Researcher: The target is the POLO box domain of mouse PLK3: LLLQWVKTDQALLMLFSDGTVQVNFYGDHTKLILSGWEPLLVTFVARNRSACTYLASHLRQLGCSPDLRQRLRYALRLLRDQSP

The starting nanobody is: QVQLQESGGGLVQAGGSLRLSCTTSGRTYSNFALSWFRQAPGEEREFVGAIRLITGSTYYADSVKGRFTISRDNAKNTFYLQMNSLKTEDTAVYYCAASNRFSLKDEDNYPYWGQGTQVTVSS

Predicted complex (target, then binder):
Amino acid sequence: LLLQWVKTDQALLMLFSDGTVQVNFYGDHTKLILSGWEPLLVTFVARNRSACTYLASHLRQLGCSPDLRQRLRYALRLLRDQSP
Amino acid sequence: QVQLQESGGGLVQAGGSLRLSCTTSGRTYSNFALSWFRQAPGEEREFVGAIRLITGSTYYADSVKGRFTISRDNAKNTFYLQMNSLKTEDTAVYYCAASNRFSLKDEDNYPYWGQGTQVTVSS
Repeated sequence: LLLQWVKTDQALLMLFSDGTVQVNFYGDHTKLILSGWEPLLVTFVARNRSACTYLASHLRQLGCSPDLRQRLRYALRLLRDQSP
Repeated sequence: QVQLQESGGGLVQAGGSLRLSCTTSGRTYSNFALSWFRQAPGEEREFVGAIRLITGSTYYADSVKGRFTISRDNAKNTFYLQMNSLKTEDTAVYYCAASNRFSLKDEDNYPYWGQGTQVTVSS
């Protein structure tokens, strides 16, 4: 169930009742899905709809592609910027 | 669903320090925020501070900013409120709470609450 959302010029960020955060990027039709908790999982859905799921701890430790890094940074900044 | 239990309350002299703990059990989700609220006798419950789990970002009420710090220990499923430079007006029952909504300051957005722990600051 969708609880809340925020729309920017680049993306739609959605919060769901099951704890999932989904961010849809308008320009390139990619998506990020942040889910679970311990561990936190990051799923990146590419333009061609292929999907890869990563442990967030592995992305921090081992790094990730520039495409994923840019979108993840954007999503986290957007979450930080929501007024308390 | 998640259960919350506060500990660490007590009596402390003004200017002193105290650390409150909130232990979480049950299911915690990535979009949760964990928060502290407080209520003095005859007053409405007020927001003290919060941490968003997914980002680690912390937020504080103006009245406590610079004196209180929230931190988390993932291994112990515990988050903390470190209270420094305590004043008599900090006397209250302190509650931990959890929510999966953007707004952190509105207590009505918090479905999960602890039972509270008393903090008394004497002059």

How does it sit?

Modeller: Its CDR1 lies along target Asp18, Gly19 and Trp37, CDR2 covers a leucine-rich patch, and CDR3 reaches target Gln4, Leu15 and Pro84. Numbering is sequential along each chain. Every structure and binding outcome here is predicted, not measured.

Researcher: The first step is N100Q with K105L, in CDR3. Asn100 touches target Leu3, and Lys105 target Pro84. What happens?

Modeller: The pair outperforms the start in silico and becomes the parent. Both contacts persist, and Gln100 adds a hydrogen bond to the backbone of target Ser17. Its longer reach may help, though neither swap is isolated.

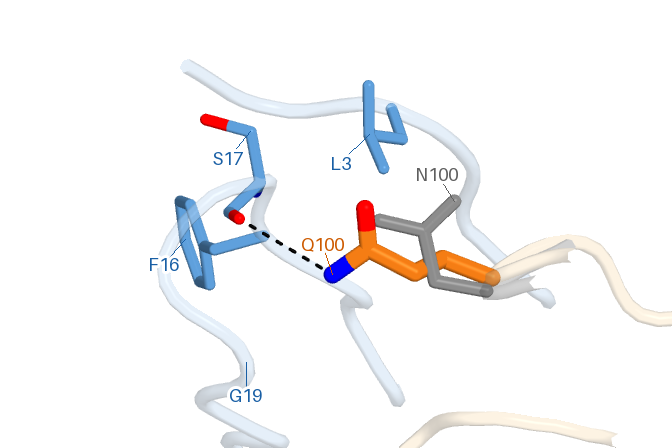
N100Q, with the old side chain gray, the new orange, and target Leu3, Phe16, Ser17 and Gly19 blue. These views use one predicted model apiece and draw its polar contacts as dashes; the text counts only contacts that most of the models share.

Researcher: What about Q100Y with R101Q? Gln100 bonds to target Ser17, while Arg101 meets target Leu3 and Gln4.

Modeller: That is a far poorer predicted binder, so the parent stays. No reliable pose emerges, leaving no contacts to explain why.

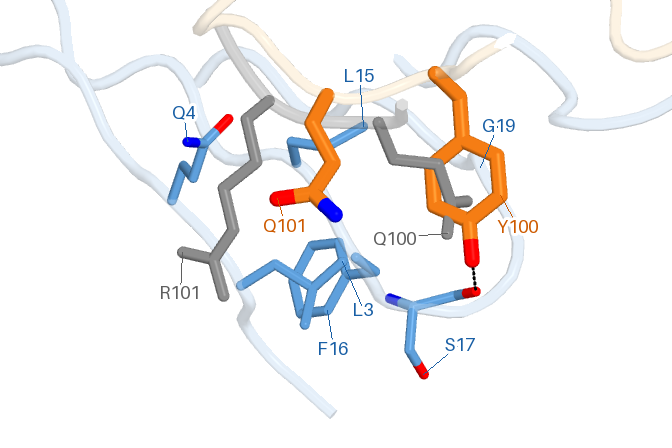
Q100Y and R101Q beside target Leu3, Gln4 and Ser17.

Researcher: And N31Y with F102T? Asn31 in CDR1 bonds to the target backbone at Phe16 and Gly19; Phe102 in CDR3 rests against target Gln4, Leu15 and Gln82.

Modeller: It underperforms in silico and is dropped. Tyr31 finds no lasting contact, and Thr102 bonds to target Gln4 but loses Leu15. Either loss could matter.

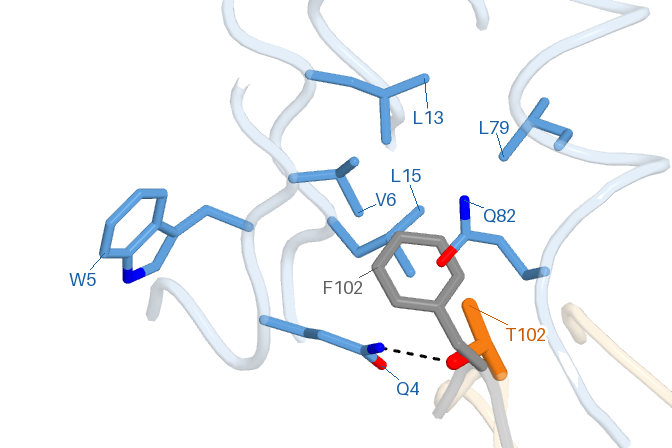
F102T among target Gln4, Leu13, Leu15 and Gln82.

Researcher: F32Q replaces a CDR1 phenylalanine with no consistent target contact. How does it fare?

Modeller: It is a better predicted binder and the new parent. Gln32 touches target Leu15 and bonds to the Gly19 backbone, although binder Ser30 loses its hydrogen bonds. The amide probably satisfies a backbone group that the ring cannot.

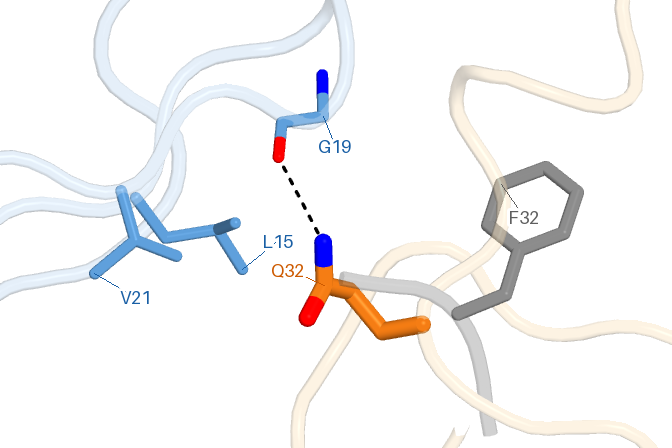
F32Q near target Leu15, Gly19 and Val21.

Researcher: What of S30I, where the CDR1 serine touches target Asp18?

Modeller: It underperforms the parent in silico and is set aside. Ile30 lands on target Leu34, Ser35, Trp37 and Leu40, while binder Gln32 loses its contacts and Thr28 its bond to target Trp37. The hydrophobic patch seems to draw the loop out of place.

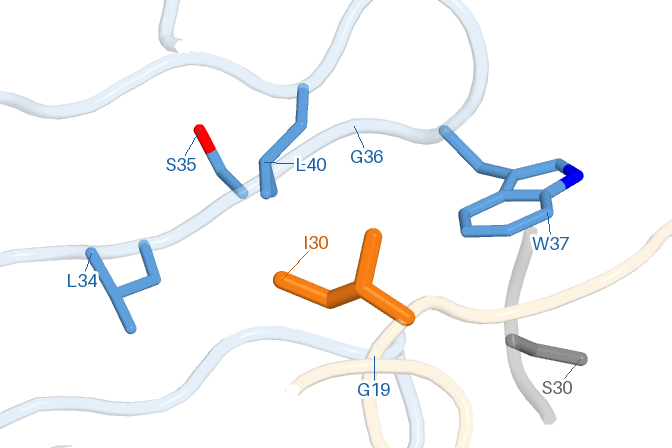
S30I near target Leu34, Trp37 and Leu40, with the old binder laid onto the new pose.

Researcher: And S103M? This CDR3 serine only grazes target Ser83 and Pro84.

Modeller: A much poorer predicted binder results, so the parent holds. Met103 leans on target Pro84, but CDR1 contacts rearrange, and Gln32 leaves target Leu15. Added bulk may shift the whole nanobody.

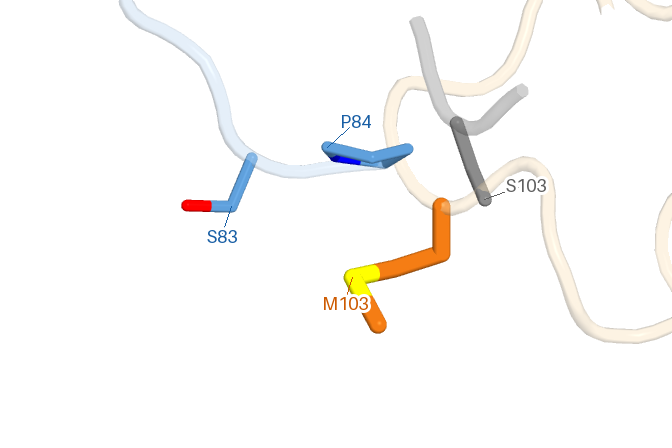
S103M beside target Ser83 and Pro84.

Researcher: N31T comes with L34I, both in CDR1. Asn31 now just brushes target Trp37, and binder Leu34 has no stable target contact.

Modeller: Together they outperform in silico and are carried forward. Their own contacts hardly change, so the cause is unclear. Binder Ser57 now rests on target Arg80, and framework Phe79 on target Trp37, suggesting an indirect adjustment.

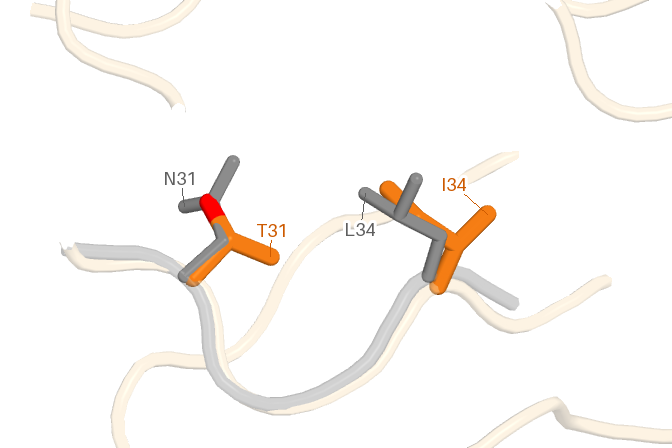
N31T and L34I, with no target residue close enough to draw.

Researcher: What does S30I do on this parent, with Ser30 still against target Asp18?

Modeller: Here it gives a better predicted binder, which becomes the parent. Ile30 stays on target Asp18, Gln32 keeps its contacts, and Gln100 recovers a lapsed bond to target Ser17. The swaps at 31 and 34 apparently let the loop accommodate isoleucine.

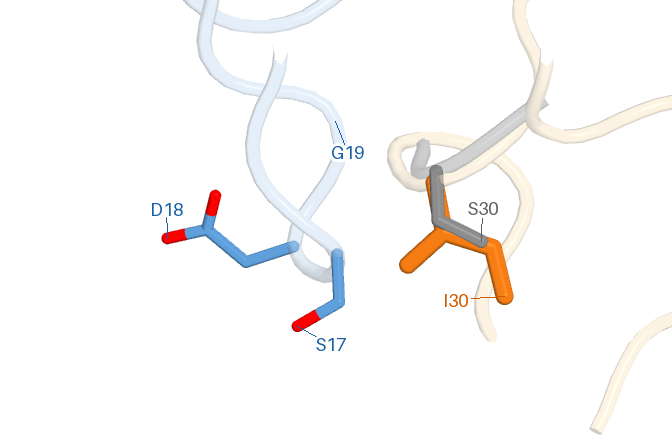
S30I beside target Ser17, Asp18 and Gly19.

Researcher: In CDR2, Arg52 lies against target Gln82 and bonds to its backbone. What about R52F?

Modeller: It underperforms heavily in silico, has no dependable pose, and is discarded. Phenylalanine's side chain cannot donate that hydrogen bond, which may be an anchor.

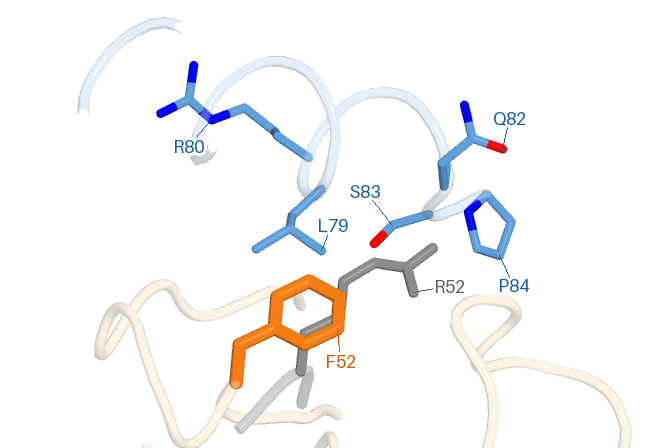
R52F near target Leu79, Arg80 and Gln82.

Researcher: And Y59L with F102E? Tyr59 in CDR2 touches target Pro84; Phe102 contacts target Gln4, Leu13, Leu15, Leu79 and Gln82.

Modeller: The parent stays, as this is a far poorer predicted binder whose placement is uncertain. Putting a charge among leucines is probably costly, but Y59L may contribute.

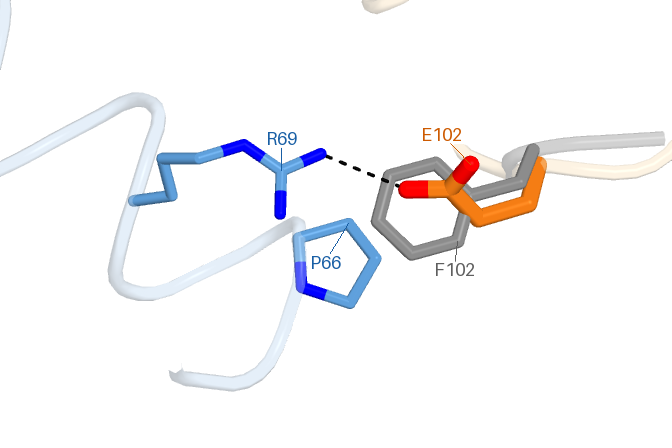
F102E with target Pro66 and Arg69, the old binder laid onto the new pose.

Researcher: Another step pairs Q32F with L53W. Gln32 engages target Leu15 and Gly19, and Leu53 in CDR2 sits against target Trp37.

Modeller: In silico it underperforms by a wide margin and is dropped. Phe32 makes no persistent contact, and Trp53 merely skims target Glu38. This undoes an earlier gain, and the bulky indole may also fit badly.

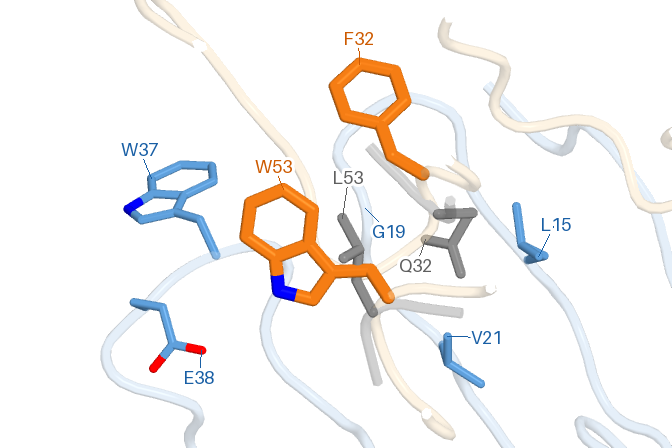
Q32F and L53W with target Leu15, Gly19, Trp37 and Glu38.

Researcher: How about L53Y with S103F? Leu53 rests on target Trp37, and Ser103 lightly touches target Ser83 and Pro84.

Modeller: This much poorer predicted binder is not kept, and its pose is unresolved. Crowding is plausible, since every variant enlarging either position falls behind, though position 53 never changes alone.

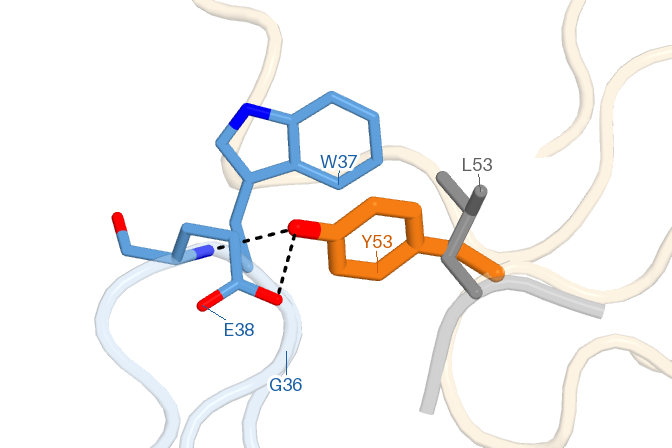
L53Y near target Gly36, Trp37 and Glu38.

Researcher: And Y29N with I54L? Tyr29 in CDR1 grazes the target loops around Asp18 and Trp37; Ile54 in CDR2 meets target Leu40 and Leu79.

Modeller: It strongly underperforms in silico, leaving the parent in place. Asn29 bonds to the backbone of target Asp18, Leu54 adds target Val21, and framework Arg72 forms a salt bridge with target Glu38. However, binder Thr28, Asn74 and Phe79 lose interactions with target Trp37 or Glu38, which may outweigh those gains.

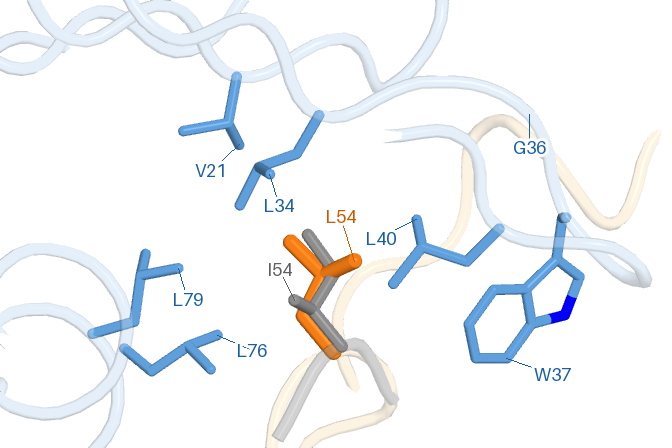
I54L among target Val21, Leu40 and Leu79.

Researcher: What about I30S with L105R? Ile30 touches target Asp18, and Leu105 target Pro84.

Modeller: It is a far poorer predicted binder and is not adopted. Both contacts remain, but Thr55 leaves target Leu79 and Arg80, and Gln100 loses its bond to target Ser17. Reversing S30I probably hurts, and a charge beside proline's nonpolar ring might too.

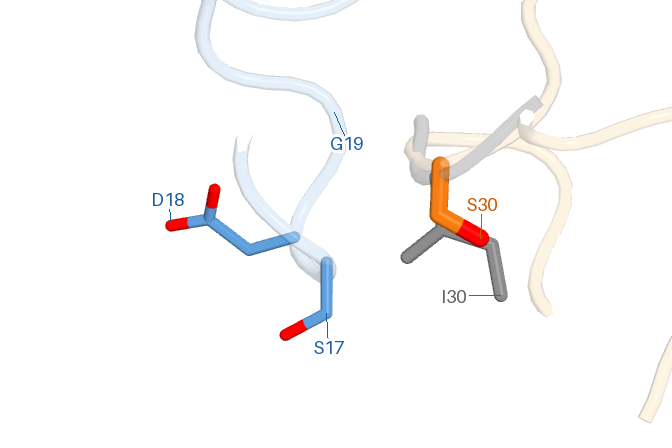
I30S beside target Ser17, Asp18 and Gly19.

Researcher: Which design is best overall?

Modeller: The one carrying S30I, N31T, F32Q, L34I, N100Q and K105L, a far better predicted binder than the start, with a confidently modelled interface: QVQLQESGGGLVQAGGSLRLSCTTSGRTYITQAISWFRQAPGEEREFVGAIRLITGSTYYADSVKGRFTISRDNAKNTFYLQMNSLKTEDTAVYYCAASQRFSLLDEDNYPYWGQGTQVTVSS

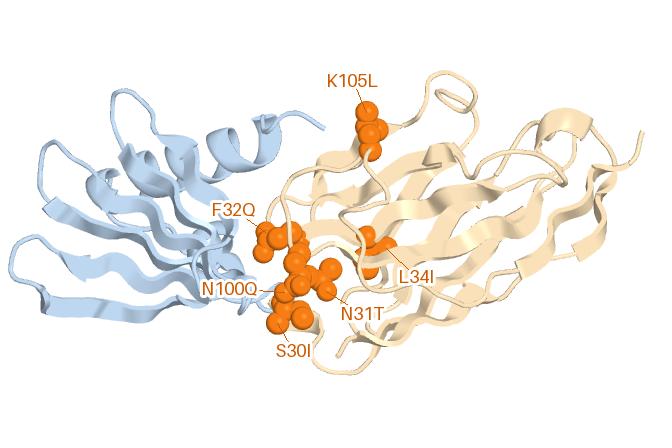
The final complex, with the target pale blue, the binder pale orange and side chains that differ from the start as orange spheres.

Researcher: What does this target want from a binder?

Modeller: The predictions favor polar side chains that reach its backbone: Gln32 to target Gly19, Arg52 to target Gln82, and Gln100 to target Ser17. They also favor hydrophobic packing, with Phe102 and Ile54 against the target's leucines, Leu53 on target Trp37, and Tyr59, Leu104 and Leu105 around target Pro84. Ile30 helps only once Thr31 and Ile34 are present.

They disfavor phenylalanine at binder positions 32 and 52 and added bulk at 103. Less certainly, because those swaps come in pairs, they disfavor aromatics at 53 or 100 and polar or charged replacements for Phe102.